# Mutating a minibinder against an RNase H-like domain

The surface this binder covers is a hydrophobic patch, formed by target helix residues such as C59, V63, L66, A86 and L90, beside a strand edge running from target V77 to T82 in the sequence below.

Target sequence: MPDWNIPFKLYIDACGDGLGAALHQVQIIDDKPTEGPVCYISRQIKPTEARYGASQMECLCLVWALEKLHYYLDGSVFEVITDCTAVKSLLNMKNPNRHMLRWQIAIQ

The target is a reverse transcriptase RNase H-like domain-containing protein from Austropuccinia psidii MF-1. The binder has 66 residues, arranged as three helices and a strand.

Starting binder: QEEEEAKERRRKLLEEPFSEEDKAFIRSFAEDEDDEAGLALGTNLVLFMRMLKAYGPNARLVFVDN

Predicted structure:
Amino acid sequence: MPDWNIPFKLYIDACGDGLGAALHQVQIIDDKPTEGPVCYISRQIKPTEARYGASQMECLCLVWALEKLHYYLDGSVFEVITDCTAVKSLLNMKNPNRHMLRWQIAIQ
Amino acid sequence: QEEEEAKERRRKLLEEPFSEEDKAFIRSFAEDEDDEAGLALGTNLVLFMRMLKAYGPNARLVFVDN
């Protein structure tokens, strides 16, 4: 069960035939931080999506997951955790208007 | 009711026309005007950014190295 006072972590996984997303939280159990699942969602790719490359599939998955998990994410604190190289290129842009929003994005 | 309002908010953001800054960003992922895969990638990144903005300042993006 989710604790609505604790931040969520959103992970995505796109593969050749499907999109997947896992929503997690870190809760304190017996005085130890413990990461556990809240929700998993998935769907099959559509025929028009079958020609997408890996980066395109990962970005599609991110957009899809943010739409599908709105019930949990709206009004909540959450982190989108990704290793998508296309997303990394966003962080290296010199466009300050887009980078102002990204200042709230943590880079590891 | 809140779900329907949230869906409408997302729909409006996704239908918002691309600015000249957005278009330039999108084109930076394409090798030329005919690079549909690159344009699609840039487009989805713009939409991703719009959705994060719609969620507000409590949404964070964390990039992890492999």
């Amino acid at each position: 069960m989710p604790d609505w006072n604790i931040p969520f972590k959103l992970y995505i996984d796109a593969c050749g035939d499907g999109l997947g997303a896992a929503l997690h939280q870190v809760q304190i159990i017996d005085d130890k931080p413990t990461e556990g699942p809240v929700c998993y969602i998935s769907r099959q790719i559509k025929p028009t999506e079958a020609r997408y490359g890996a980066s395109q599939m990962e970005c599609l998955c991110l957009v899809w997951a943010l739409e599908k998990l709105h019930y949990y994410l709206d009004g909540s604190v959450f982190e989108v955790i990704t290793d998508c190289t296309a997303v990394k290129s966003l962080l290296n842009m010199k466009n300050p208007n887009r980078h102002m929003l990204r200042w709230q994005i943590a880079i590891q | 009711q809140e779900e329907e309002e949230a869906k409408e908010r997302r729909r409006k953001l996704l239908e918002e026309p691309f600015s000249e800054e957005d278009k330039a960003f999108i084109r930076s992922f394409a090798e030329d005007e005919d690079d549909e895969a690159g344009l699609a990638l840039g487009t989805n990144l713009v939409l991703f950014m719009r959705m994060l903005k719609a969620y507000g300042p409590n949404a964070r993006l964390v990039f992890v190295d492999n």

All structures, and the direction of every change in binding, come from computation and have not been checked by experiment. Each variant is made from, and compared with, the working design, meaning the best so far. Mutations are always in the binder.

## A6->N and V64->S

A6 in helix 1 has no steady contact, while V64 on the strand touches target I81 and D83 and pairs with the T82 backbone. What happens when both become polar?

Prediction: Computed affinity is about the same, and neither mutation is kept. N6 reaches target D74, while S64 retains only the backbone pairing. A gain and a loss may cancel.

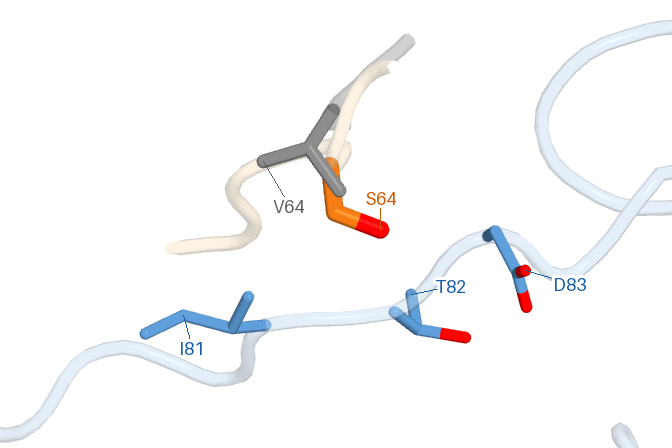
V64->S beside target I81, T82 and D83, with the old side chain gray, the new one orange and target residues blue. Each close-up shows one of several predicted models, with close polar atoms joined by dashes; the text follows the consensus of the predictions, so the two can differ.

## M51->L

M51 in helix 3 rests against target V63, L66 and E67. How does leucine compare?

Prediction: Modelled affinity hardly changes, so the working design stays. L51 meets the same residues, suggesting that either hydrophobic side chain suits this spot.

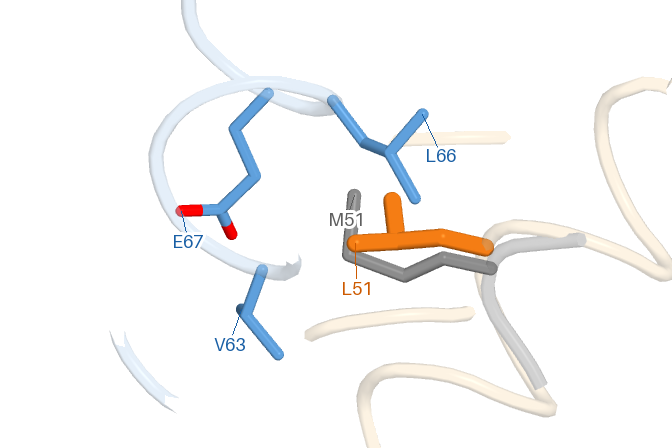
M51->L beside target V63, L66 and E67.

## M51->L and F63->Y

F63 on the strand lies against target T82, D83, C84 and K88. What if it gains a hydroxyl while M51, over target V63, L66 and E67, again becomes leucine?

Prediction: Predicted affinity is higher, and both mutations are kept. L51 preserves its contacts, and Y63 touches target D83, C84 and K88. Since M51->L alone is neutral, the tyrosine probably matters, perhaps because its hydroxyl suits these partly charged surroundings.

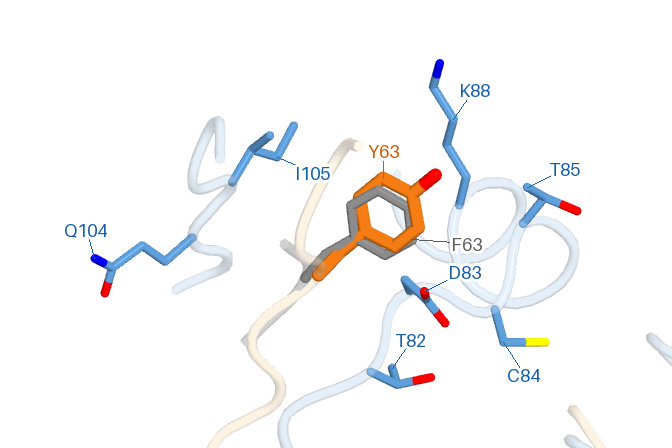
F63->Y with nearby target residues, including T82, D83, C84 and K88.

## K53->L and Y63->F

K53 in helix 3 touches target H99, and Y63 touches target D83, C84 and K88. What comes of removing their polar groups?

Prediction: Expected affinity stays roughly level, and the pair is not adopted. The binder shifts, placing L53 on target A106 and F63 against target T82, V87, K88 and L91. That movement makes the individual effects hard to read.

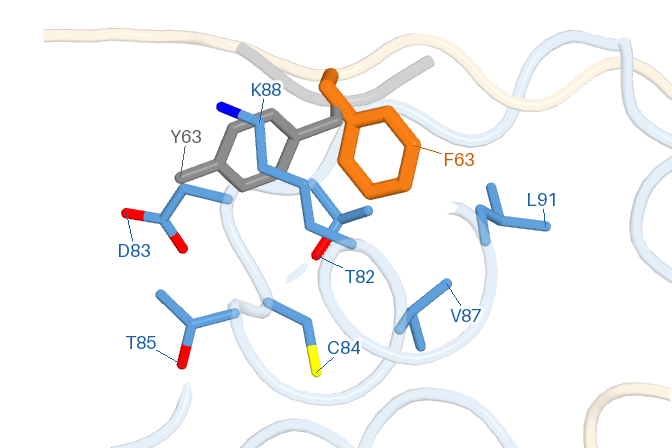
Y63->F with nearby target residues, including T82, V87, K88 and L91.

## L47->A and P57->I

L47 in helix 3 grazes target V63, and P57, in the loop before the strand, brushes target H99. How do alanine and isoleucine fare here?

Prediction: Computed affinity is far lower, and the variant is discarded. It has no reliable placement on the target. Such light contacts do not explain the drop; the old residues may help position the helix and strand.

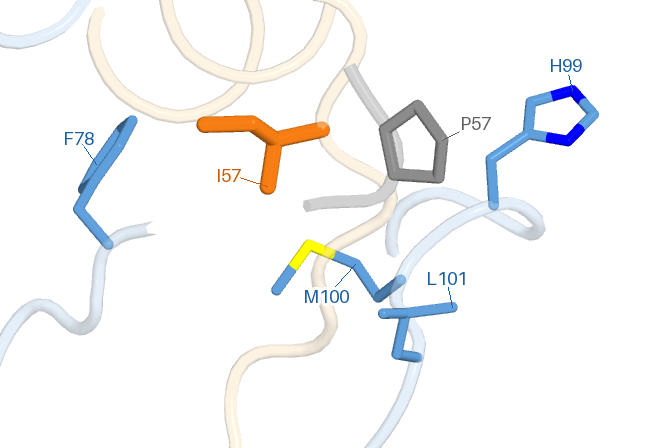
P57->I, with the variant laid onto the earlier pose, near target F78, H99, M100 and L101.

## E21->Y and N44->V

E21 in helix 2 only just reaches target N95, while N44 in helix 3 sits against target C59 and V63. What do an aromatic ring and a valine bring?

Prediction: This pair gives much lower predicted affinity and is dropped. No dependable binding arrangement emerges. Valine's branching near the backbone could strain helix 3, but either mutation may be responsible.

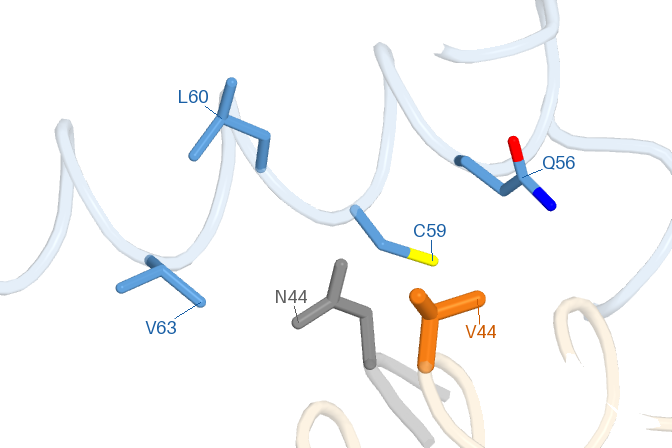
N44->V beside target Q56, C59, L60 and V63.

## A37->F and L45->F

In helix 3, A37 lightly contacts target Q56, and L45 nestles among target C59, A86, V87 and L90. What if both become phenylalanine?

Prediction: Modelled affinity is far lower, so the working design stands. The binder's position becomes uncertain. One or both rings may be too bulky for the space between the helices.

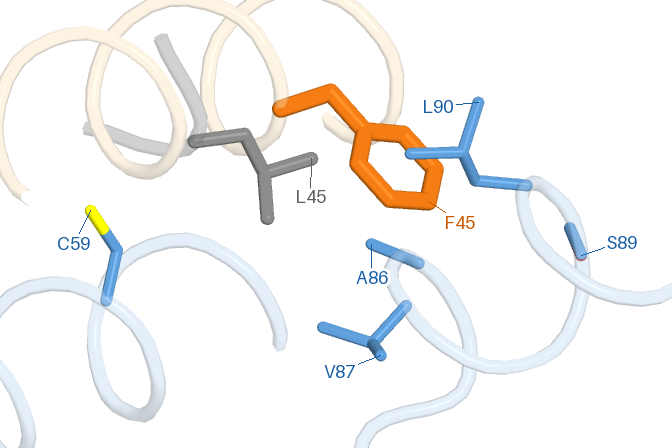
L45->F among target C59, A86, V87, S89 and L90.

## N44->L

The polar N44 faces target C59 and V63. What does a nonpolar side chain of similar size do?

Prediction: Affinity is predicted to be higher, and L44 joins the working design. It contacts target Q56, C59 and L60. Leucine probably avoids the cost of burying an amide, and it suits a helix better than valine does.

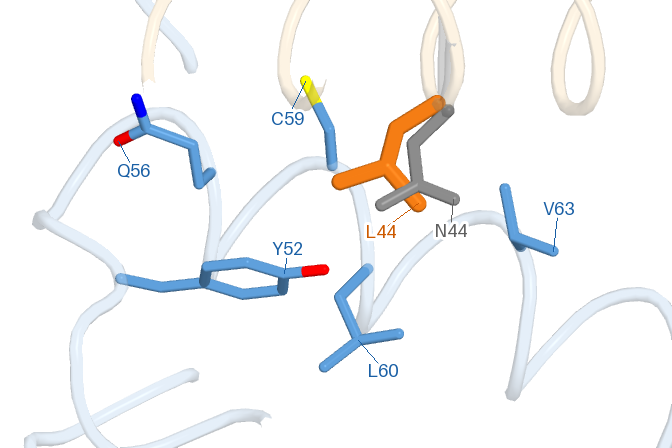
N44->L beside target Y52, Q56, C59, L60 and V63.

## Y63->F

Y63 now lies against target D83, V87 and K88. What happens when removing its hydroxyl is the only change?

Prediction: Computed affinity is lower, so tyrosine stays. F63 still touches target T82, D83, C84 and K88. This isolates a preference for the hydroxyl, plausibly reflecting polar surroundings, although no specific hydrogen bond accounts for it.

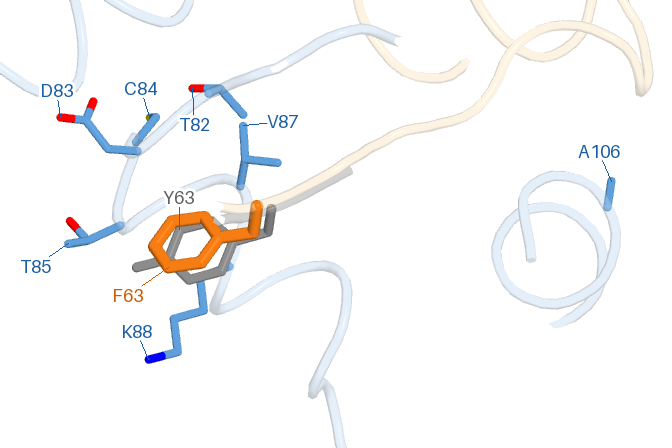
Y63->F with nearby target residues, including D83, C84, V87 and K88.

## D22->E and K53->E

D22 in helix 2 has no lasting contact, and K53 now skims target R102. How does glutamate at both positions compare?

Prediction: The variant has higher predicted affinity, and both mutations carry forward. E22 reaches target H99. E53 forms a salt bridge with target R102 and lies against W103, hydrogen bonding to it. Replacing repulsion with attraction is a likely reason, though the longer reach of E22 may also contribute.

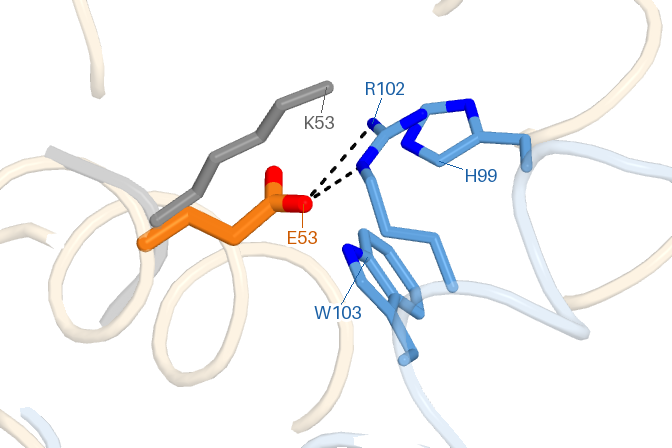
K53->E beside target H99, R102 and W103.

## E31->D

E31 lies in the loop between helices 2 and 3, without a steady target partner. Does shortening it matter?

Prediction: Expected affinity is essentially unchanged, and E31 remains. D31 keeps the charge and likewise finds no partner, which probably explains the indifference.

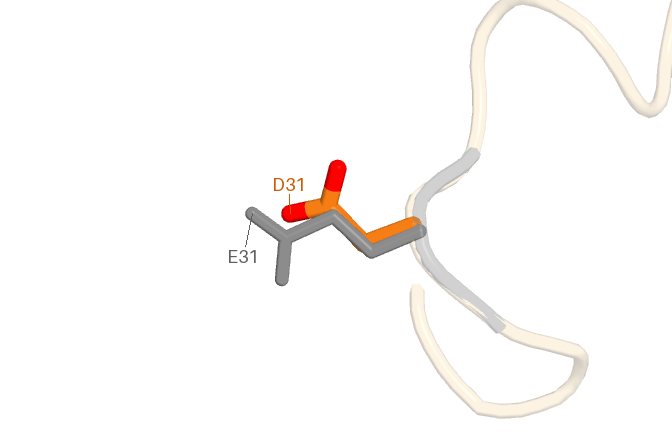
E31->D, with no target residue close enough to draw.

## E21->I

E21 now rests on target N97. What follows from making it a branched hydrophobic residue?

Prediction: Modelled affinity is much lower, and the mutation is rejected. I21 contacts target H99, which binder E22 no longer touches, and binder L61 loses a backbone hydrogen bond to target Q108. Glutamate may suit this polar edge better, a reading also consistent with the variant containing E21->Y.

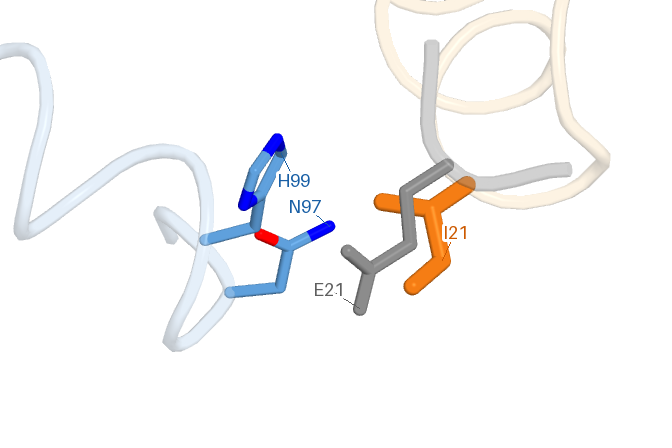
E21->I beside target N97 and H99.

## R10->T and F29->T

R10 in helix 1 touches and hydrogen bonds to target H70, while F29 in helix 2 covers target A86 and S89. What if threonine replaces each?

Prediction: Predicted affinity is far lower, and neither is retained. The threonines make no steady target contact, and binder E21, E22 and F25 lose their respective contacts with target N97, H99 and M93. Threonine is probably too short at one or both sites.

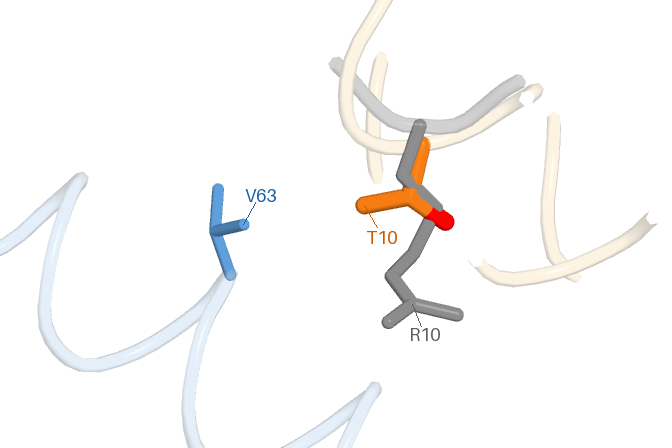
R10->T, with the old binder laid onto the new pose and target V63 drawn.

## L13->A and T43->S

Neither L13 in helix 1 nor T43 in helix 3 consistently touches the target. What does trimming both do?

Prediction: Computed affinity comes out higher, and this becomes the working design. Neither new residue makes steady contact. Elsewhere, binder R10 trades its hydrogen bond to target H70 for a salt bridge with D74, and binder A40 meets target Y52, while binder F25 and F29 lose some contact. The helices may settle differently, but the contacts offer no direct explanation.

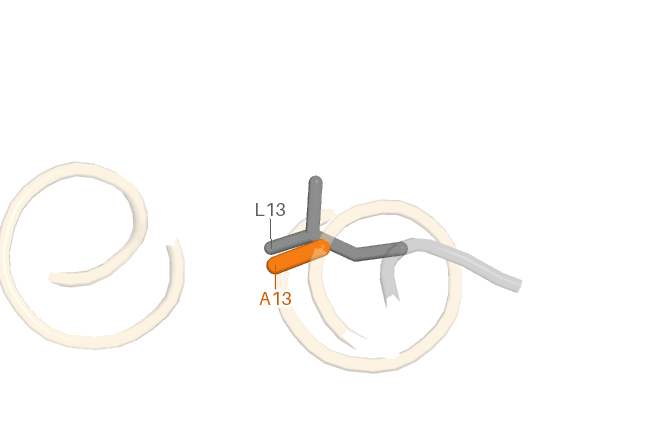
L13->A, with no target residue near enough to show.

## E22->G and E36->D

E22 leans on target H99, and E36 in helix 3 grazes target R51. How does the binder respond to glycine and aspartate?

Prediction: Affinity is predicted to be far lower, so both glutamates stay. The variant cannot be placed with confidence. Glycine removes the side chain that meets target H99, and both substitutions could weaken their helices.

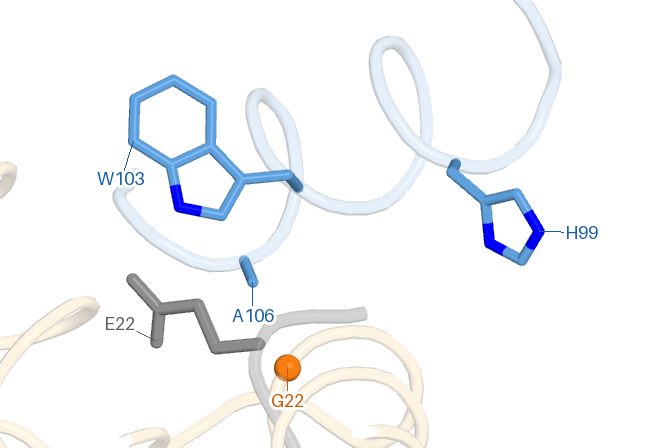
E22->G near target H99, W103 and A106.

## L47->Y and E53->Q

L47 brushes target V63, while E53 bonds with target R102 and W103. What results from enlarging the first and neutralizing the second?

Prediction: Modelled affinity is lower, and the pair is set aside. Y47 still only grazes target V63. Q53 preserves the interactions with target W103 but loses the R102 salt bridge. The missing charge is a plausible cause, although Y47 cannot be excluded.

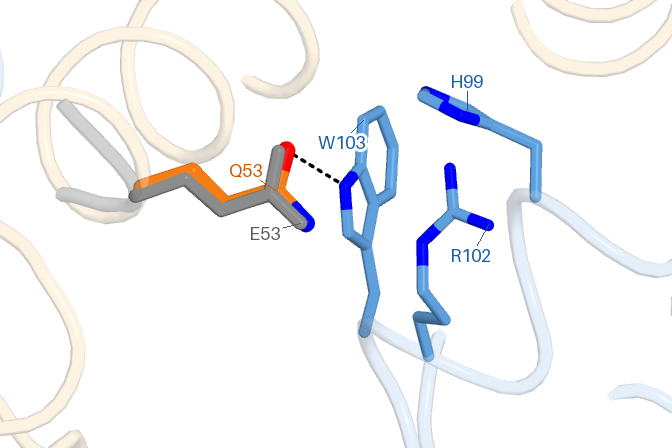
E53->Q beside target H99, R102 and W103.

## E53->R and V62->L

E53 engages target R102 and W103. V62 on the strand touches target E79, I81 and Q108 and pairs with the V80 and T82 backbone. What do a charge reversal and a longer strand residue produce?

Prediction: Expected affinity is much lower, leaving the working design in place. No trustworthy complex emerges. Arginine may repel target R102, and leucine favors strands less than valine does, so either could contribute.

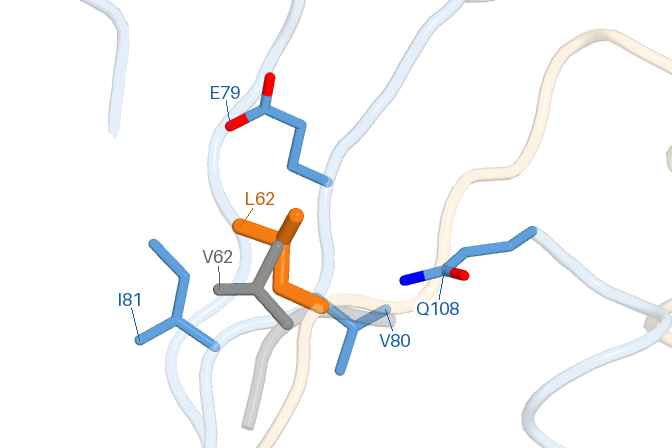
V62->L beside target E79, V80, I81 and Q108.

## The resulting design

The best design carries L13->A, D22->E, T43->S, N44->L, M51->L, K53->E and F63->Y. Its predicted affinity is far higher than that of the starting binder, and its interface is modelled with confidence.

Final binder: QEEEEAKERRRKALEEPFSEEEKAFIRSFAEDEDDEAGLALGSLLVLFMRLLEAYGPNARLVYVDN

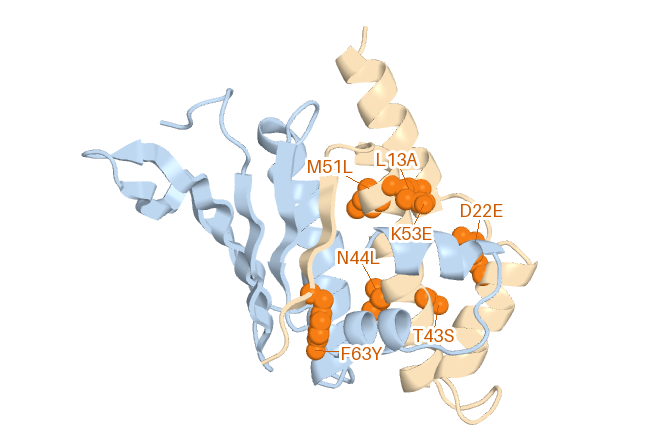
The whole final complex, with the target pale blue, the binder pale orange and side chains that differ from the start as orange spheres.

## What does this target want from a binder?

The predictions favor a hydrophobic helix face beside a paired strand. Binder L41, L44, L45, F48, M49, L51, L52 and Y55 cover the patch around target C59, L66 and L90. Leucine is preferred to asparagine at 44, while 51 accepts leucine or methionine. Binder N58, R60, V62 and V64 pair through their backbones with target F78, V80 and T82.

Around this core, the predictions favor side chains with polar ends: tyrosine at 63, glutamate at 53 facing target R102 and W103, glutamates at 21 and 22 near target N97 and H99, and arginine at 10 near target H70 and D74. Of these, only positions 21 and 63 are tested alone.

The clearest things to avoid are isoleucine at 21 and losing the hydroxyl at 63. Paired mutations also caution against bulky rings at 37 and 45, short side chains at 10 and 29, glycine at 22, and neutralizing or reversing the charge at 53. Even lightly contacting residues such as binder L47 and P57 deserve care, since they may support the shape that presents the interface.